# Tuning an antibody against an Alcanivorax iron-sulfur subunit

The target, the ubiquinol-cytochrome c reductase iron-sulfur subunit from Alcanivorax: MALEEHSGELRDPDSDVNQQPDYARNAVRSIRDDIFVAVGICTHLGCVPNYEPDGRAEVKHALFFCPCHGSKFDLAGRVFKGVPAPTNLIIPPHQYLGNNVLEIGSDATTS

The starting antibody Fv: VH: EVQLQQSGAELVKPGASVKLSCTASGFKISDYQVHWVKQRPEQGLEWIGRIRPSDGDTKYDPKFQGKATITADTSSNSAYLQLSSLTSEDTAVYYCSRRSKKGRLDYWGQGTLVTVSA VL: DIQMTQSPSSLSASLGGKVTITCKASQDLRNYLAWYQHKPGKGPRLLIHYASRLEPGIPSRFSGSGSGRDYSFSISNLEPEDIATYYCLQDDIGYTFGGGTKLEIK

The site centres on an acidic loop region of the target, from Pro13 to Arg25. VH faces Asp14 and Asp16, VL covers Asn18 and Gln20, and both chains reach Asp22. Antibody residues are labelled VH or VL and numbered sequentially along each chain; unlabelled residues are the target's.

Nothing here is measured: every structure and outcome is a computed prediction.

## CDR-L3 beside Asp16

Trial 1 changes VL Gly94 to Leu in CDR-L3, where the glycine has no steady contact with the target. What this does, basically, is boost predicted binding by a large margin, and it becomes the best design so far.

The leucine packs on Asp16, and their backbones form a hydrogen bond. VH Lys59 gains a salt bridge to Asp16, and VH Arg52 and VH Arg99 gain bridges to Asp14, while a few contacts go, including VH Asp55 with Lys81. Leucine probably helps by filling space and steadying a loop that glycine leaves flexible.

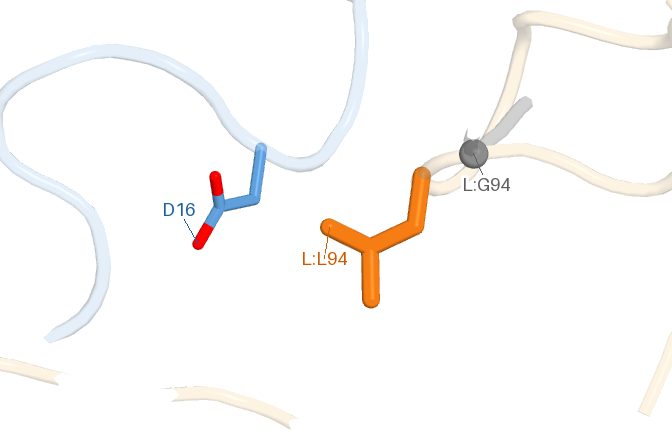
VL Gly94 to Leu beside Asp16, with the old side chain gray, the new one orange and target residues blue. Throughout, dashed lines are the polar contacts of just the one model drawn; the text counts only contacts that most of the models share.

## The loops around Asp14, Asn18 and Asp22

Trial 2 changes VH Lys102 to Arg and VH Gly103 to Ser in CDR-H3. The lysine packs on Asp22, and the glycine grazes Arg25. The pair yields a binder predicted to grip far less firmly than the best design so far. No reliable pose emerges, so contacts cannot explain why; the loop may lack room for larger residues.

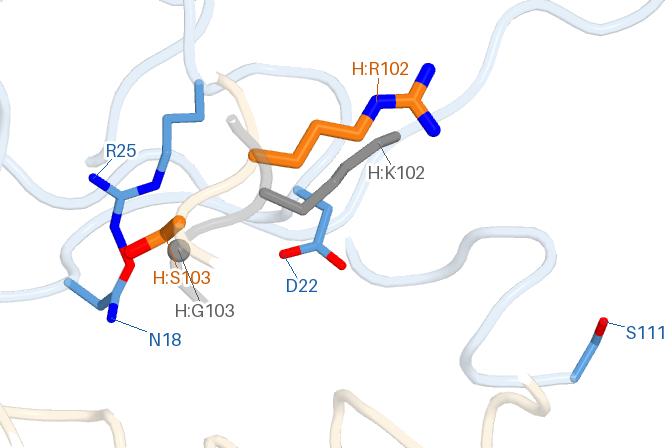
VH Lys102 to Arg and VH Gly103 to Ser, with Asn18, Asp22 and Arg25.

Trial 3 combines VH Arg50 to Asn, VL Tyr32 to Ile and VL Arg53 to Gln. VH Arg50 forms a salt bridge with Asp16, VL Tyr32 packs on Asn18 and hydrogen-bonds to the Gln20 backbone, and VL Arg53 skims Asp107. With these in place, predicted engagement is far worse, and the pose is uncertain. Losing a charge partner for Asp16 or the aromatic ring could each be costly.

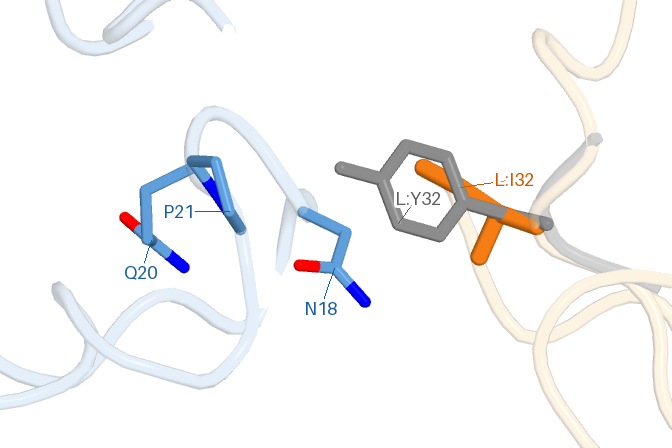
VL Tyr32 to Ile, overlaid on the earlier pose, with Asn18, Gln20 and Pro21.

Trial 4 changes VH Tyr32 to Gly in CDR-H1 and VL Asn31 to Arg in CDR-L1. Neither original residue touches the target steadily. In summary, it is a predicted setback. The replacements make no steady contact either, so the interface offers no explanation, though the tyrosine may support its own loop.

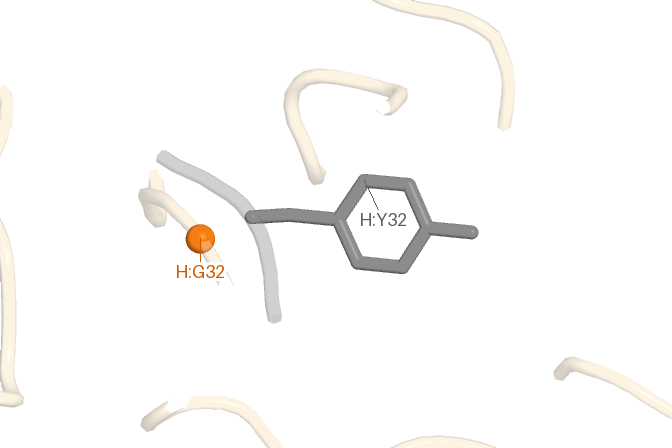
VH Tyr32 to Gly, with no target residue close enough to draw.

Trial 5 makes VH Arg52 to Lys, VH Arg104 to Leu and VL Asp92 to Tyr. VH Arg52 packs on Pro13 and Asp14 and bridges to the latter, VH Arg104 pairs with Asp22, and VL Asp92 bonds to Asn18 backbone to backbone. The set is expected to weaken the complex greatly. No convincing pose remains. Leucine cannot form a salt bridge, and lysine lacks arginine's broad, flat tip, but the blame cannot be divided.

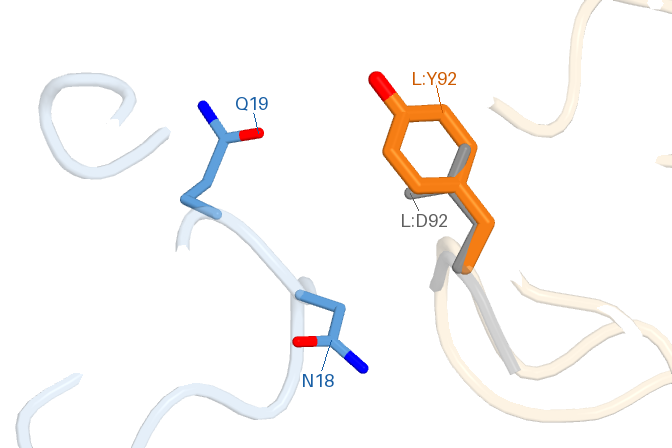
VL Asp92 to Tyr, overlaid on the earlier pose, with Asn18 and Gln19.

Trial 6 tries VH Arg52 to Tyr, VH Lys102 to Leu and VL Tyr32 to His, replacing residues that contact Pro13 and Asp14, Asp22, and Asn18 and Gln20, respectively. This binder is expected to bind far less tightly. Its placement is unclear, but stripping positive charge from beside an acidic loop is a plausible cause.

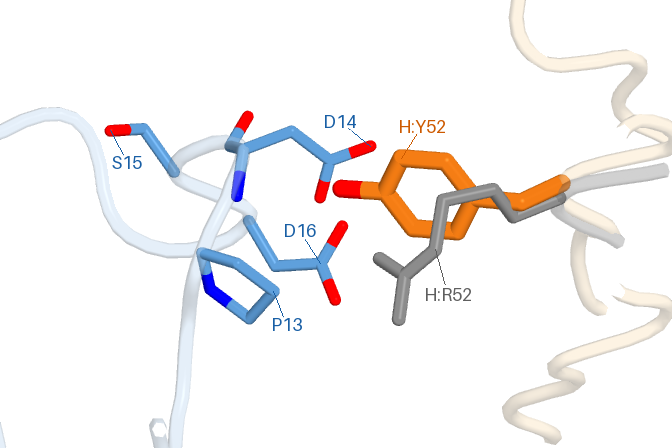
VH Arg52 to Tyr, overlaid on the earlier pose, with Pro13 through Asp16.

Trial 7 pairs VH Lys102 to Arg with VL Asn31 to Arg. The lysine rests on Asp22, while the asparagine has no steady partner. The predicted effect is a large reduction in binding.

VH Arg102 hydrogen-bonds to Arg25 through the backbone instead of packing on Asp22, VH Arg99 adds packing on Asp14, and VL Arg31 finds no partner. These shifts hardly explain so large a drop. Every variant replacing VH Lys102 fares badly, though none changes it alone.

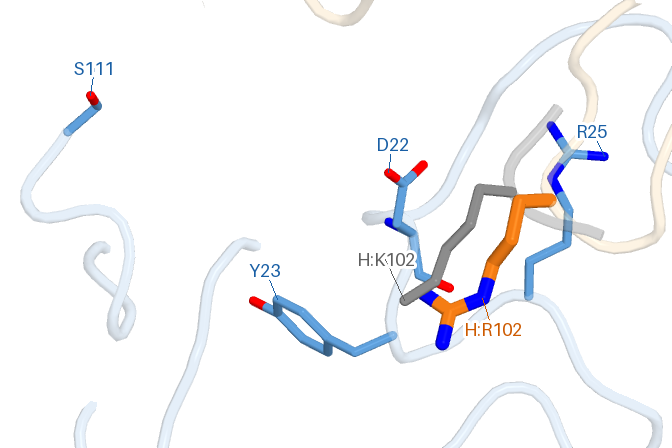
VH Lys102 to Arg, with Asp22, Tyr23 and Arg25.

Trial 8 brings VH Arg99 to Lys, VH Gly103 to Glu and VL Arg53 to Gln. VH Arg99 bridges to Asp14 and Asp16 and bonds to the Asp14 backbone, despite sitting near the like-charged Arg25. The other positions only brush Arg25 and Asp107. The resulting binder has a far weaker predicted grip and no dependable pose. Lysine may be unable to span the aspartates as arginine does, and glutamate adds negative charge near an acidic surface.

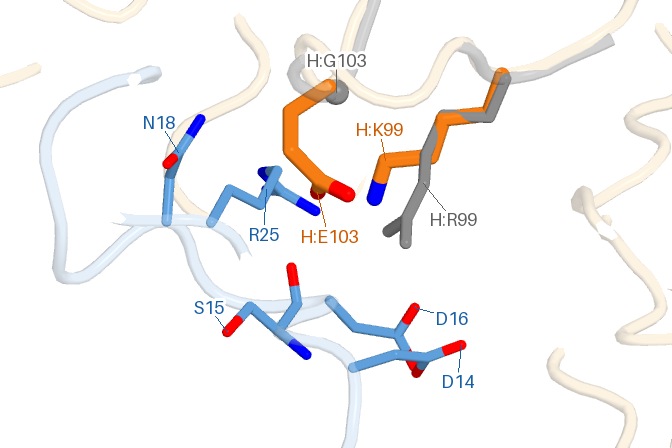
VH Arg99 to Lys and VH Gly103 to Glu, overlaid on the earlier pose, with Asp14, Asp16 and Arg25.

Trial 9 changes VL Arg30 to Glu, VL Tyr32 to Trp and VL Leu94 to Trp. The arginine hydrogen-bonds to Gln19 and the Asn18 backbone, the tyrosine contacts Asn18 and Gln20, and the leucine sits on Asp16. With these in place, the target is engaged far worse in the prediction. There is no trustworthy pose to inspect; the charge reversal or either larger ring could be responsible.

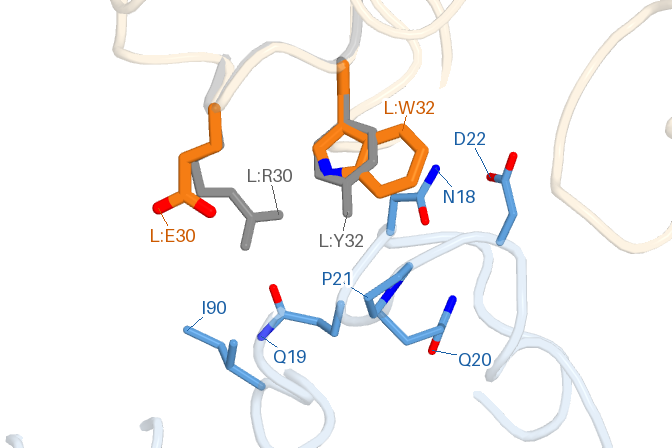
VL Tyr32 to Trp and VL Arg30 to Glu, overlaid on the earlier pose, with Asn18 through Asp22 and Ile90.

Trial 10 changes VH Arg52 to Gln and VH Arg104 to Lys, the salt-bridge partners of Asp14 and Asp22. The verdict is a large predicted setback, with the pose unresolved. Lysine, tyrosine and glutamine at VH 52 have now all accompanied large losses, suggesting that arginine's shape matters along with its charge, although other substitutions are always present.

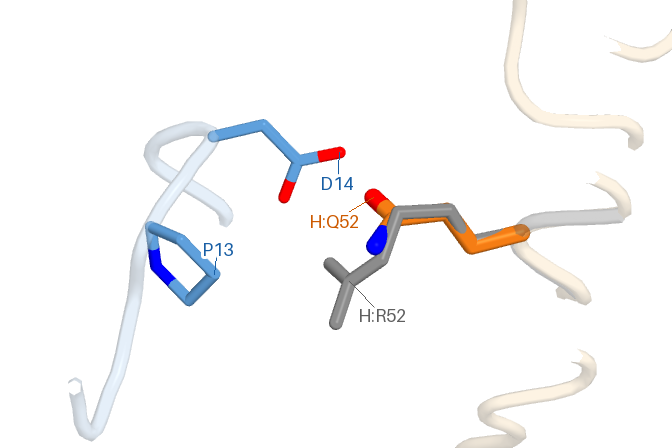
VH Arg52 to Gln, overlaid on the earlier pose, with Pro13 and Asp14.

Trial 11 combines VH Arg99 to Asn, VH Arg104 to His and VL Arg30 to Val. These arginines reach Asp14 and Asp16, Asp22, and Asn18 and Gln19, respectively. The complex is expected to be much weaker. No clear pose forms, plausibly because shorter, largely uncharged side chains cannot satisfy the aspartates.

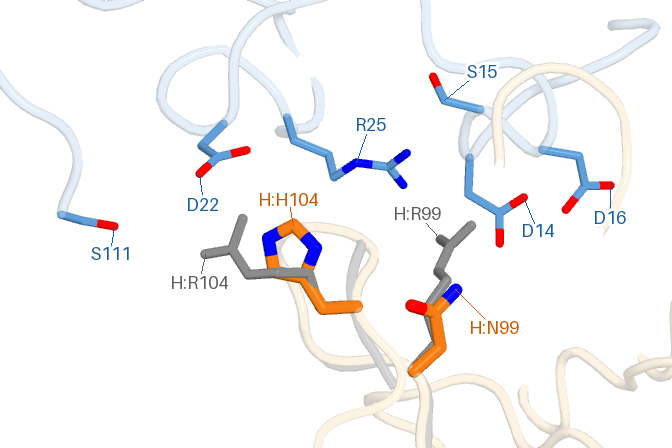
VH Arg99 to Asn and VH Arg104 to His, overlaid on the earlier pose, with Asp14, Asp16, Asp22 and Arg25.

## The VL surface from Val17 to Thr110

Trial 12 makes VL Tyr32 to Trp, VL Asp92 to Lys and VL Ile93 to Asn. The tyrosine lies against Asn18 and bonds to the Gln20 backbone, the aspartate shares a backbone bond with Asn18, and the isoleucine packs on Val17. This binder is expected to bind more tightly and becomes the best design so far.

VL Trp32 keeps the Gln20 bond and spreads across Asn18, Gln20, Pro21, Asp22 and Arg25, while VL Lys92 and VL Asn93 preserve their predecessors' contacts. VH Lys101 gains a backbone bond to Arg25, and VL Tyr50 packs on Pro21. VH Lys102 and VH Arg104 release Asp22, and VH Arg99 trades its Asp14 bridge for packing. The wider ring and added positive charge may both help. Since tryptophan also appears in trial 9, its value seems to depend on the accompanying substitutions.

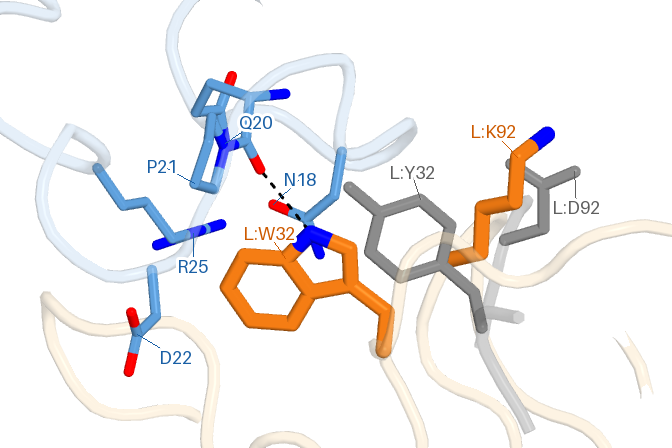
VL Tyr32 to Trp and VL Asp92 to Lys, with Asn18, Gln20, Pro21, Asp22 and Arg25.

Trial 13 changes only VL Arg53 to His in CDR-L2. The arginine now bridges to Asp22, packs on Thr110 and bonds to its backbone. The substitution leaves predicted binding about as it was and is not kept. Histidine scarcely reaches Asp22, but VH Arg104 regains that salt bridge, which probably compensates.

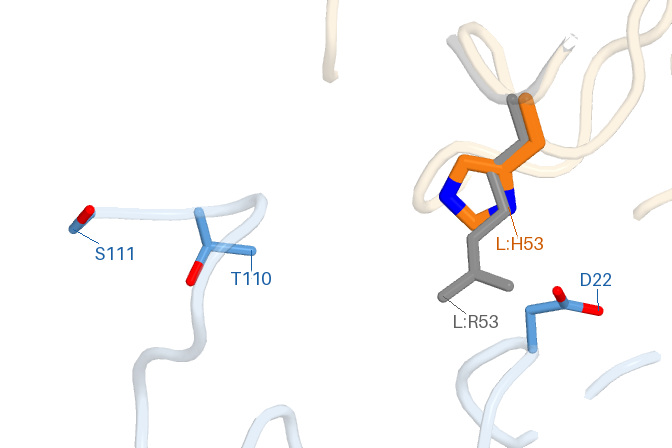
VL Arg53 to His, with Asp22, Thr110 and Ser111.

Trial 14 changes VL Asn31 to Arg and VL Lys92 to Ser. The asparagine just brushes Thr110, and the lysine holds the backbone bond to Asn18. The pair yields a binder predicted to grip about as firmly, so the trial 12 design stays.

VL Arg31 packs on Thr109, and VL Ser92 keeps the Asn18 bond, which needs no particular side chain. VL Arg30 gains a bond to the Asn18 backbone while VH Lys59 loses Asp16, so gains and losses may cancel.

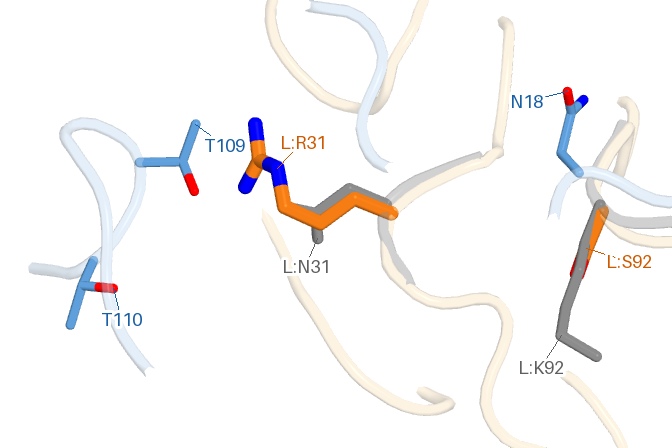
VL Lys92 to Ser and VL Asn31 to Arg, with Asn18, Thr109 and Thr110.

Trial 15 changes VH Ser100 to Asp and VL Asn31 to Arg. The serine, in CDR-H3, has no steady contact, and the asparagine lightly touches Thr110. With these in place, the target is predicted to be engaged better, and both are kept.

VL Arg31 again packs on Thr109, and VH Asp100 grazes Arg25. VH Arg99 recovers its Asp14 bridge and VL Lys92 adds contacts with Asn18, though VL Trp32 leaves Pro21. The aspartate may ease repulsion between VH Arg99 and Arg25, but neither substitution is tested alone.

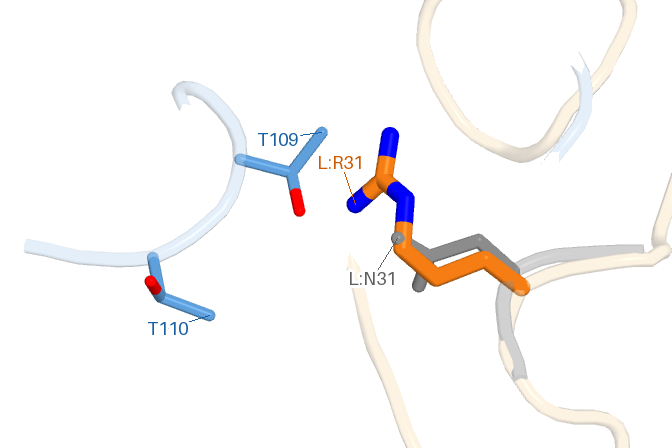
VL Asn31 to Arg, with Thr109 and Thr110.

## The whole interface

The best design overall comes from trial 15: VH: EVQLQQSGAELVKPGASVKLSCTASGFKISDYQVHWVKQRPEQGLEWIGRIRPSDGDTKYDPKFQGKATITADTSSNSAYLQLSSLTSEDTAVYYCSRRDKKGRLDYWGQGTLVTVSA VL: DIQMTQSPSSLSASLGGKVTITCKASQDLRRWLAWYQHKPGKGPRLLIHYASRLEPGIPSRFSGSGSGRDYSFSISNLEPEDIATYYCLQDKNLYTFGGGTKLEIK

It carries VH Asp100, VL Arg31, VL Trp32, VL Lys92, VL Asn93 and VL Leu94. Its predicted binding is far better than the starting antibody's, with moderate confidence in the modelled interface.

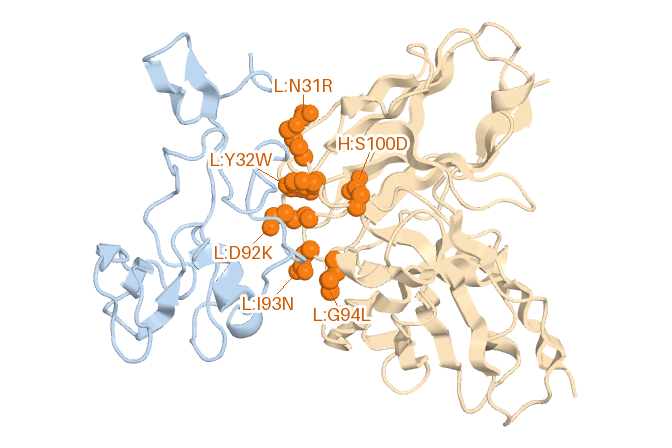
The final complex, with the target pale blue, the antibody pale orange and changed side chains as orange spheres.

## What this target wants

The predictions favor positive charge around Asp14 and Asp16: arginines at VH 50, 52 and 99, supported by VH Lys59 and hydrogen bonds from VH Gln33. Asp22 also suits a positive partner, apparently either VL Arg53 or VH Arg104.

On VL, they favor leucine at 94 against Asp16, the only gain traced to a single substitution, and a large aromatic at 32 over Asn18 and Gln20. CDR-L3 binds largely through its backbone, and VL 92 accepts lysine or serine. VL Arg31 with VH Asp100 is a useful pairing, although that arginine does not help in every setting.

The predictions argue against replacing the VH arginines facing Asp14 and Asp16, even with lysine, and against altering VH Lys102, VH Gly103 or VL Arg30. These warnings come from combined substitutions, so each individual position remains uncertain.